A nanobody against a Bet v 1 family protein from Marchantiales

The target is a Bet v I/Major latex protein domain-containing protein from the liverwort order Marchantiales.

Target sequence: MPVFTHEMELGISGARYWASVKDHTAVFPKILPEEIASMRFIQGAGELGSVRITKFGPAPEGSYVKEKLVGLQPQKLCVTWAEIEGGHLTQGFSKWIFASQVVAIDDTKCKLKFTIEYDGGDLDNNEGFIDETKEMLTRSFRLLEQYLKQNQAQVTATA

Starting nanobody: EVQLVESGGGLVQPGGSLRLSCAASGRLSSIARYGWFRQAPGKGRELVASISASSGKTYYPDSVEGRFTISRDNAKRMVYLQMNSLRAEDTAVYYCAARPLFGGGLEYYYWGQGTQVTVSS

Here is the predicted structure of the unmutated complex.
């Protein structure tokens, strides 16, 4: 089964990052306002089995992805979302599963480990998709880091 | 909203060269990859070159490898296709296209209106 990984270091503690996970659906449209038109739960509220929808925009018009929370492991600081409609499933992939895990470095830093498990794809039309996915993750989560640093008084983490 | 406008098409003799230009405007920071496609009469649209917006890494199918070169000038917001050693079978409408970084997929979403290239003696 094809899989690739990506890592990035954040200048916030692992505990602080983990505490923010519950707020990601509200935060991502704020930090990527030109790319994400909305993100909301359509089933559940963040527990295992919850479904969220992301609507991209304004272009491509009507572009969206539905994701199901298929893994929630607080003891490993890991969440796993599987695409169930739209997204990569419209581009020749039969599976696209995104996992993120937080690894503490010290009281001020953590590392995010991303794992993408996929199947299918059309290599002639999907050339470069691994590098493009890594770029999208880095850009998105660097913006999240900046947001969390600016809102330090609202989210306090203990090591 | 990204707009792409091609230019530089025309009539050229076999063995000749032609450079196509694509002027890009709008929200370019959200583009992952630019590509050139062609469509001959009665045929489907086919990719002939692409280039990553961030890394500059290129891709070419076998049919044009070694003859076509895609490049970018970020300051001028231009994408180019240099076509050398042209053959009659390269006759087609050539389209500039762009693939967004976000949008739930890996689809070339933005397209120009095309420029005609005719290779004929």
């Amino acid at each position: 089964m094809p899989v690739f990984t990506h890592e990035m270091e954040l200048g916030i503690s692992g505990a602080r990052y983990w505490a923010s996970v519950k707020d990601h659906t509200a935060v991502f449209p704020k930090i990527l306002p030109e790319e994400i038109a909305s993100m909301r739960f359509i089933q559940g509220a963040g527990e295992l089995g919850s479904v969220r929808i992301t609507k991209f925009g304004p272009a491509p018009e009507g572009s969206y992805v539905k994701e199901k929370l298929v893994g929630l492991q607080p003891q490993k600081l890991c969440v796993t979302w599987a695409e169930i409609e739209g997204g990569h499933l419209t581009q020749g992939f039969s599976k696209w599963i995104f996992a993120s895990q937080v690894v503490a470095i010290d009281d001020t830093k953590c590392k995010l480990k991303f794992t993408i498990e996929y199947d299918g794809g059309d290599l002639d039309n999907n050339e470069g998709f691994i590098d493009e996915t890594k770029e999208m993750l880095t850009r998105s989560f660097r913006l999240l880091e900046q947001y969390l640093k600016q809102n330090q008084a609202q989210v306090t983490a203990t090591a | 909203e990204v707009q792409l406008v091609e230019s530089g098409g025309g009539l050229v003799q076999p063995g000749g060269s032609l450079r196509l230009s694509c002027a890009a405007s709008g929200r370019l920071s959200s583009i992952a990859r630019y590509g050139w496609f062609r469509q001959a009469p009665g045929k489907g649209r086919e990719l002939v070159a692409s280039i990553s917006a961030s890394s500059g890494k290129t891709y070419y199918p076998d049919s044009v490898e070694g003859r076509f070169t895609i490049s970018r000038d970020n300051a001028k917001r231009m994408v180019y296709l240099q076509m050398n050693s042209l053959r009659a079978e390269d006759t087609a409408v050539y389209y500039c296209a762009a693939r967004p970084l976000f949008g739930g997929g890996l689809e070339y979403y933005y397209w120009g209106q095309g420029t005609q290239v005719t290779v004929s003696s």

The site combines a helical stretch bearing F129, E132, E135, M136 and R139 with neighbouring segments around E35, P60 and Q91. The nanobody, numbered sequentially, engages it mainly through CDR3. All structures and binding changes here are computed predictions, not observations. Each design mutates the nanobody's best version so far, the incumbent.

L101N/F102Y: binding is predicted to deteriorate sharply versus the starting incumbent. Both CDR3 residues lay against the target's M136, with F102 also reaching L32, E35 and R139. The variant cannot be placed reliably; added polarity may suit this partly greasy patch poorly.

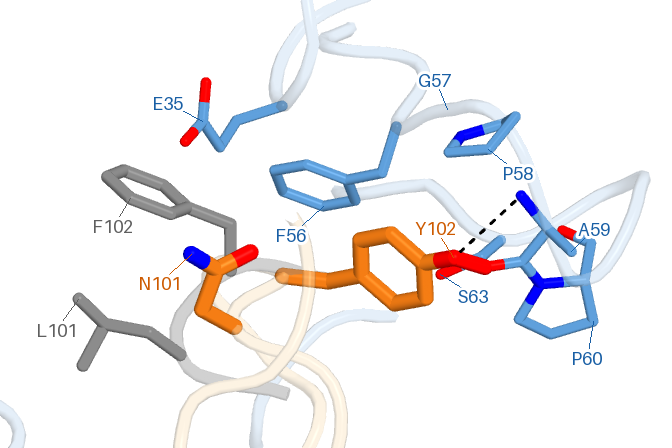
L101N/F102Y near target E35, F56 and P60, with old side chains gray, new ones orange and target residues blue. Throughout, dashed lines are the polar contacts of just the one model drawn; a bond that most other predictions lack is treated as absent in the text.

By the model's reckoning, G103I/G104P is a stronger binder than the incumbent. These CDR3 glycines offered only a backbone hydrogen bond and a glancing contact, both at target S63. Now I103 and P104 meet target F56, and P104 also covers G87 and H88. Hydrophobic burial and a stiffer loop plausibly outweigh weakened ties to target E127. Both mutations are kept.

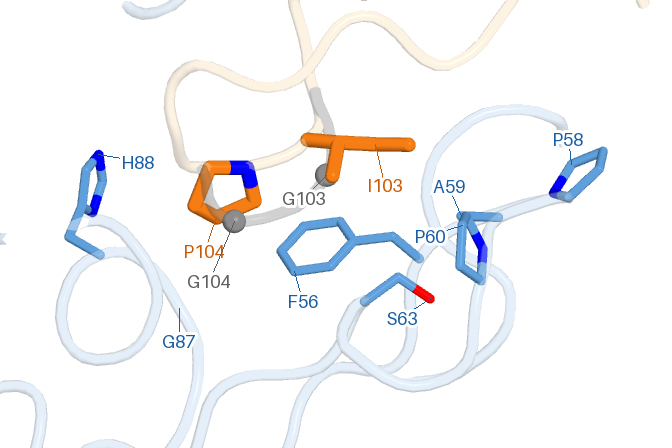
G103I/G104P beside target F56, S63, G87 and H88.

Incorporating G105Q/L106V/Y109E is expected to reduce affinity greatly. In CDR3, L106 nestled among target F93, N126 and F129, Y109 rested on A59 and P60, and G105 skimmed H88. No dependable pose emerges, so the cause is unresolved.

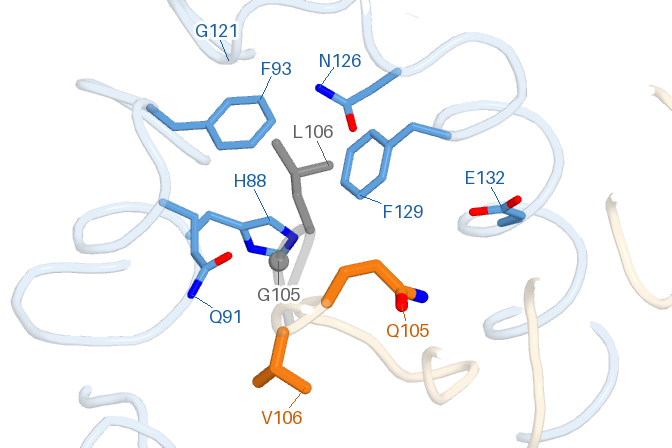
G105Q/L106V laid onto the incumbent's pose, near target H88, Q91, F93 and F129.

With R33Y/G105K/L106V, predicted binding weakens severely, again without a trustworthy pose. Tyrosine cannot reproduce the salt bridge from CDR1's R33 to target E132, and lysine may crowd the loop at 105. L106V recurs but is not isolated.

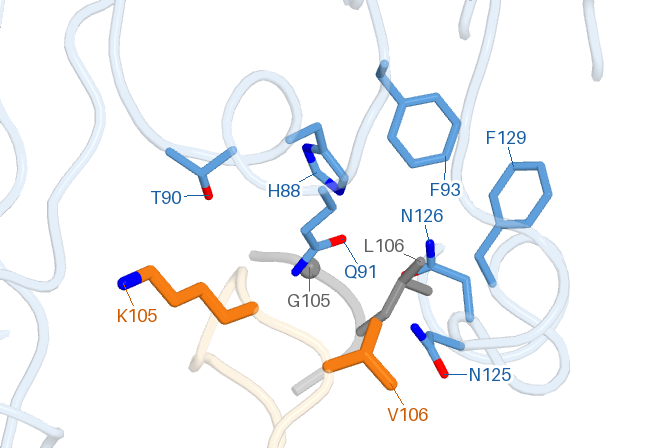
G105K/L106V near target H88, Q91, F93 and F129.

Judged against the incumbent, R99N/P104I/Y109I confers greatly diminished binding in the model. It removes the charge that CDR3's R99 paired with target E132, the proline against F56 and the ring against P60. The new arrangement is too uncertain to apportion blame.

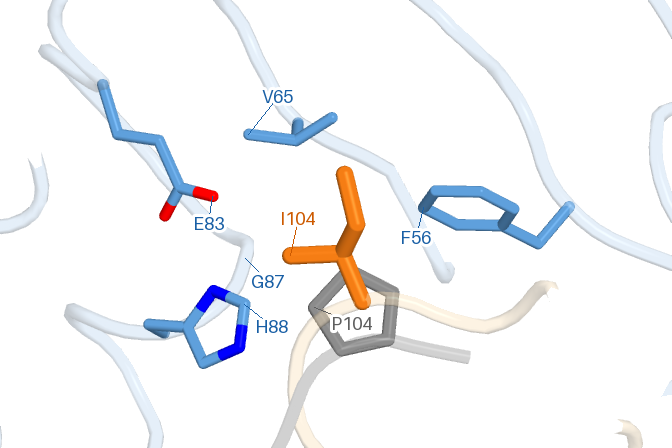
P104I near target F56, G87 and H88.

S29Q/P104L/G105N: modelled binding falls steeply, with no convincing placement. CDR1's S29 bonded to target R139 through its backbone, which glutamine could also do. Replacing the proline and glycine may therefore be the problem, since both shape the CDR3 turn.

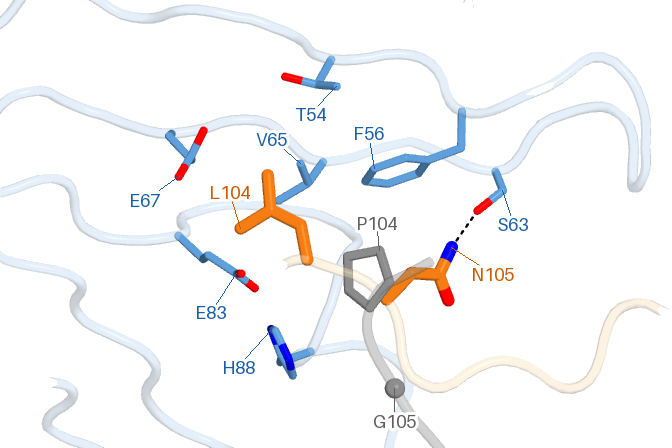
P104L/G105N near target F56, S63 and H88.

The F102M/Y109H variant is computed to be a much weaker binder. M102 retains target L32, E35 and M136 but loses R139, as does the nanobody's L101, and H109 keeps P60 but not A59. The nanobody's R27 now lies near the like-charged R139. Poorer coverage of that arginine may contribute, despite a new hydrogen bond from CDR2's S54 to target E135.

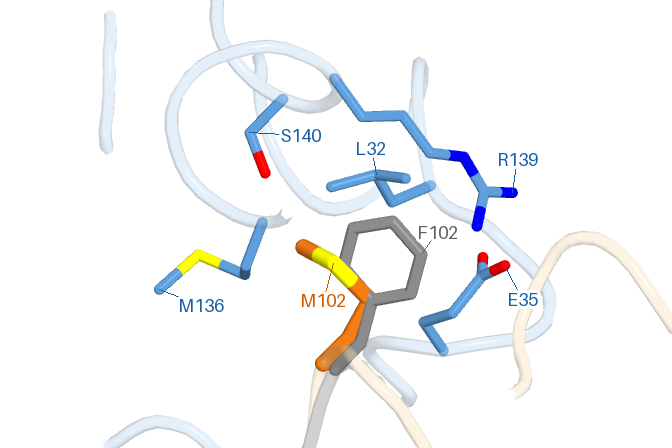
F102M among target L32, E35, M136 and R139.

Introducing S29V/F102E is predicted to cut affinity heavily. Valine replaces the serine beside target R139, and no reliable pose survives. Glutamate at 102 would put a charge against target L32 and M136 and next to the acidic E35, a likely penalty.

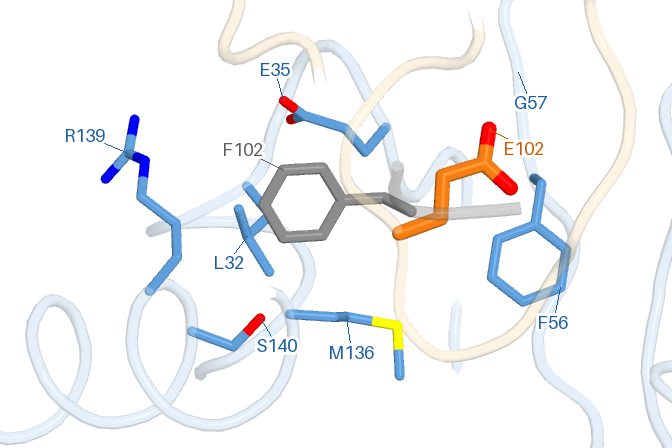
F102E near target L32, E35, M136 and R139.

When A32N/E107N is applied, binding is expected to weaken drastically. CDR1's A32 sat against target E132, while CDR3's E107 bonded to Q91 through its backbone. Asparagine might crowd position 32, but without a settled pose the contacts offer no explanation.

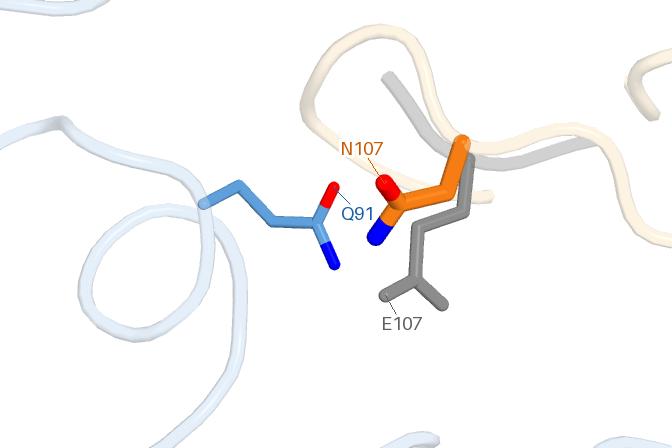
E107N laid onto the incumbent's pose, beside target Q91.

Against the incumbent, L101N/E107L gives far poorer predicted binding. L107 trades the backbone bond to target Q91 for nonpolar contact with G87 and Q91, and N101 only grazes M136 and R139. The pose shifts, drawing the nanobody's F102 off L32 and M136 and breaking S29's bond to R139. Both L101N designs suggest that this helix prefers leucine.

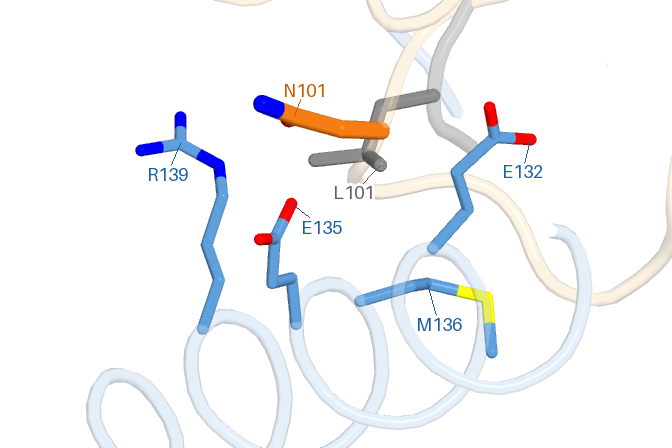
L101N facing target E132, E135, M136 and R139.

A32G/P100N/L106P: predicted binding improves over the incumbent. P106 keeps leucine's contacts with target F93, N126 and F129 and leans on Q91, to which the nanobody's P104 now makes the backbone bond that L106 made. R99 gains contact with target F129. G32 withdraws from E132, and CDR3 position 100 has no consistent partner before or after. Proline may brace the loop, though credit is shared, and all three mutations carry forward.

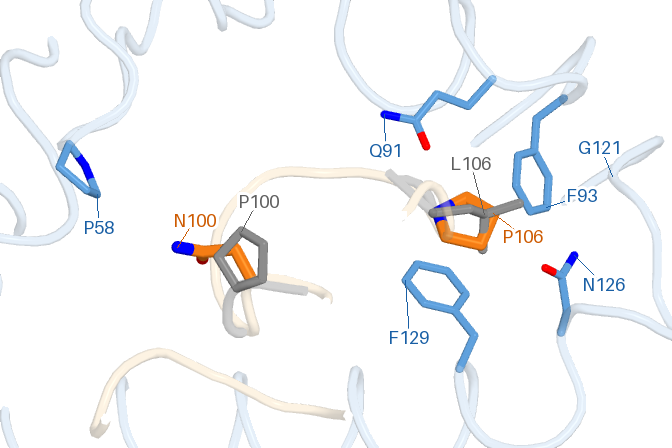
P100N/L106P with target P58, Q91, F93, N126 and F129.

By the model's estimate, G32A/E107I binds more weakly than the incumbent. Alanine regains contact with target E132, and I107 engages Q91 as glutamate did. The nanobody's P104 loses its bond to Q91, however, perhaps reflecting a small loop adjustment.

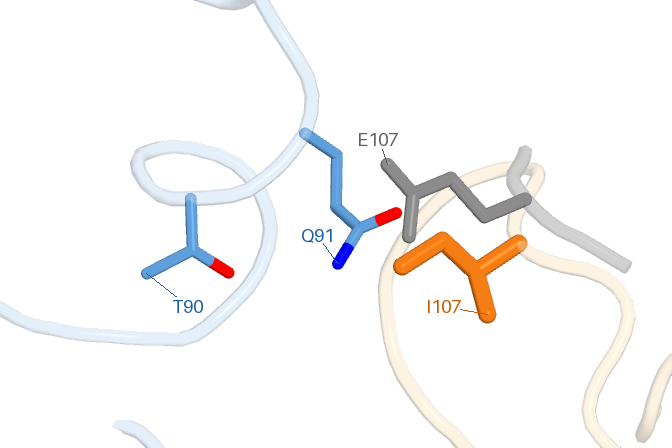
E107I beside target T90 and Q91.

Incorporating R33K/S54T is expected to lower affinity. K33 keeps the salt bridge to target E132 and adds a bond to the E127 backbone. T54 merely rests against E135, where serine made a hydrogen bond, so that loss may be the cost.

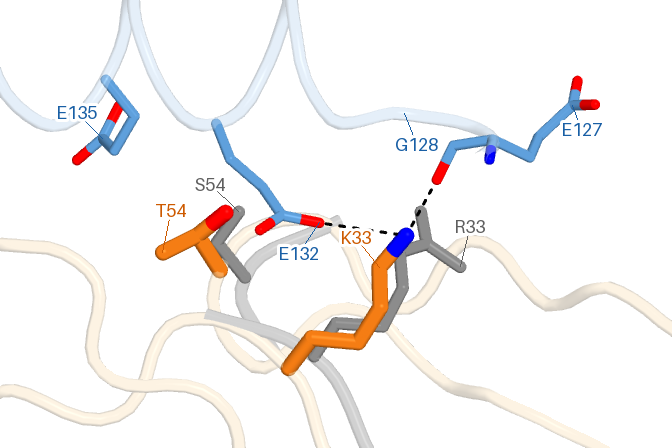
R33K/S54T near target E127, E132 and E135.

With E107D/Y109N applied, modelled binding strengthens. D107 preserves glutamate's contacts with target Q91. N109 leaves A59 and just brushes P60, while the nanobody's Y110 gains a hydrogen bond to the P58 backbone. The smaller neighbour may let Y110 settle, and a ring at 109 appears dispensable. This pair joins the incumbent.

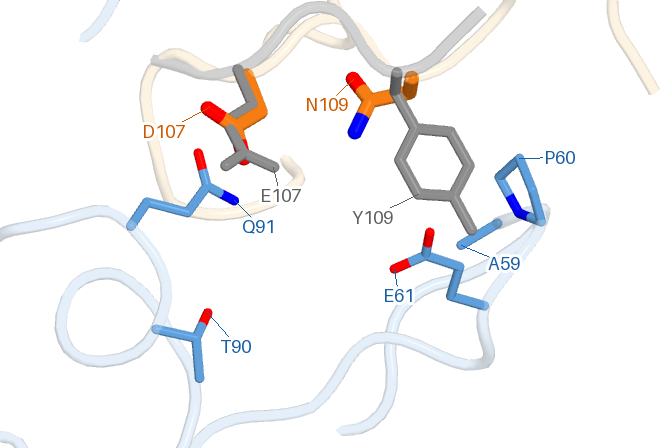
E107D/Y109N near target A59, P60 and Q91.

Judged against the incumbent, R27S/L101I/G105V markedly diminishes predicted binding. In CDR1, S27 gives up a salt bridge to target E34, and I101 no longer reaches E132 or R139. V105 moves its backbone bond from H88 to Q91, while the flanking prolines lose H88, F93 and N126. The loop seems unseated, and a new salt bridge from the nanobody's K57 to target D131 does not compensate.

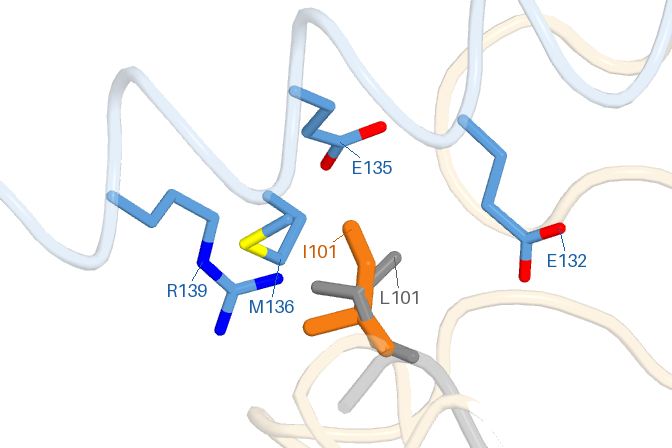
L101I facing target E132, E135, M136 and R139.

R27Y/S54G: predicted binding holds about steady. Y27 exchanges the salt bridge to target E34 for contact with E34 and E35 and a hydrogen bond to E35. G54 forfeits the bond to E135, and the nanobody's L101 slips off R139. Gains and losses may cancel, so serine's bond need not be essential. The incumbent stays.

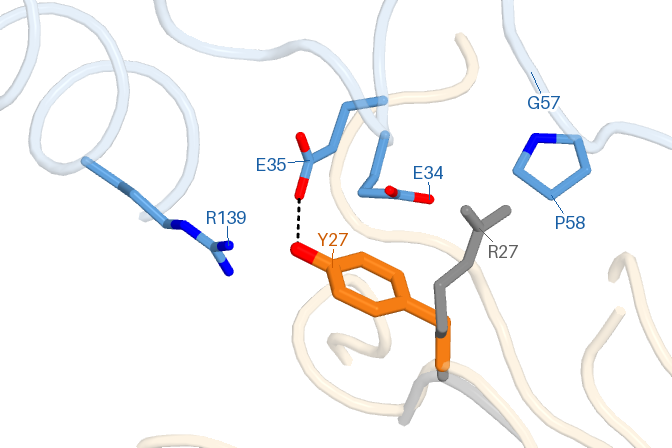
R27Y near target E34, E35 and P58.

The best design overall carries A32G/P100N/G103I/G104P/L106P/E107D/Y109N. It is predicted to bind far better than the start, with a confidently modelled interface.

Final nanobody: EVQLVESGGGLVQPGGSLRLSCAASGRLSSIGRYGWFRQAPGKGRELVASISASSGKTYYPDSVEGRFTISRDNAKRMVYLQMNSLRAEDTAVYYCAARNLFIPGPDYNYWGQGTQVTVSS

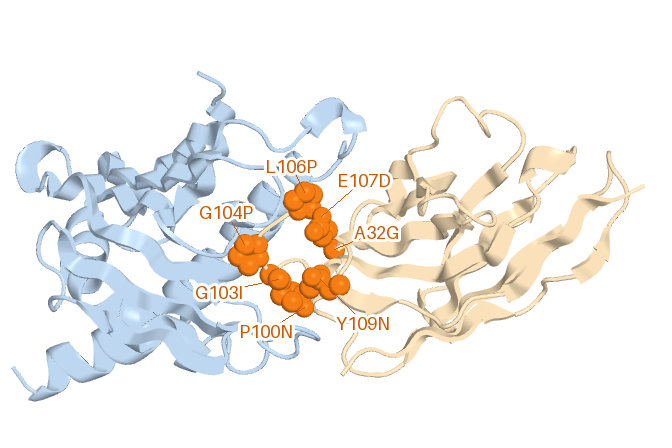
The final complex, with the target pale blue, the nanobody pale orange and mutated side chains as orange spheres.

The predictions favor a hydrophobic, probably rigid CDR3: leucine at 101 and phenylalanine at 102 over target M136 and R139, isoleucine at 103 and proline at 104 against F56, and proline at 106 against F93 and F129. Glycine at 105 and aspartate at 107 supply backbone bonds to target H88 and Q91, and tyrosine at 110 bonds to P58. Arginines at 33 and 99 complement target E132, while position 27 appears to accept arginine or tyrosine beside E34.

The predictions discourage polar residues at 101 or 102, replacing F102 or P104, adding a side chain at 105, valine at 106, and removing the positive charges facing target E132. Every mutation came in company, so these preferences remain inferences from combinations.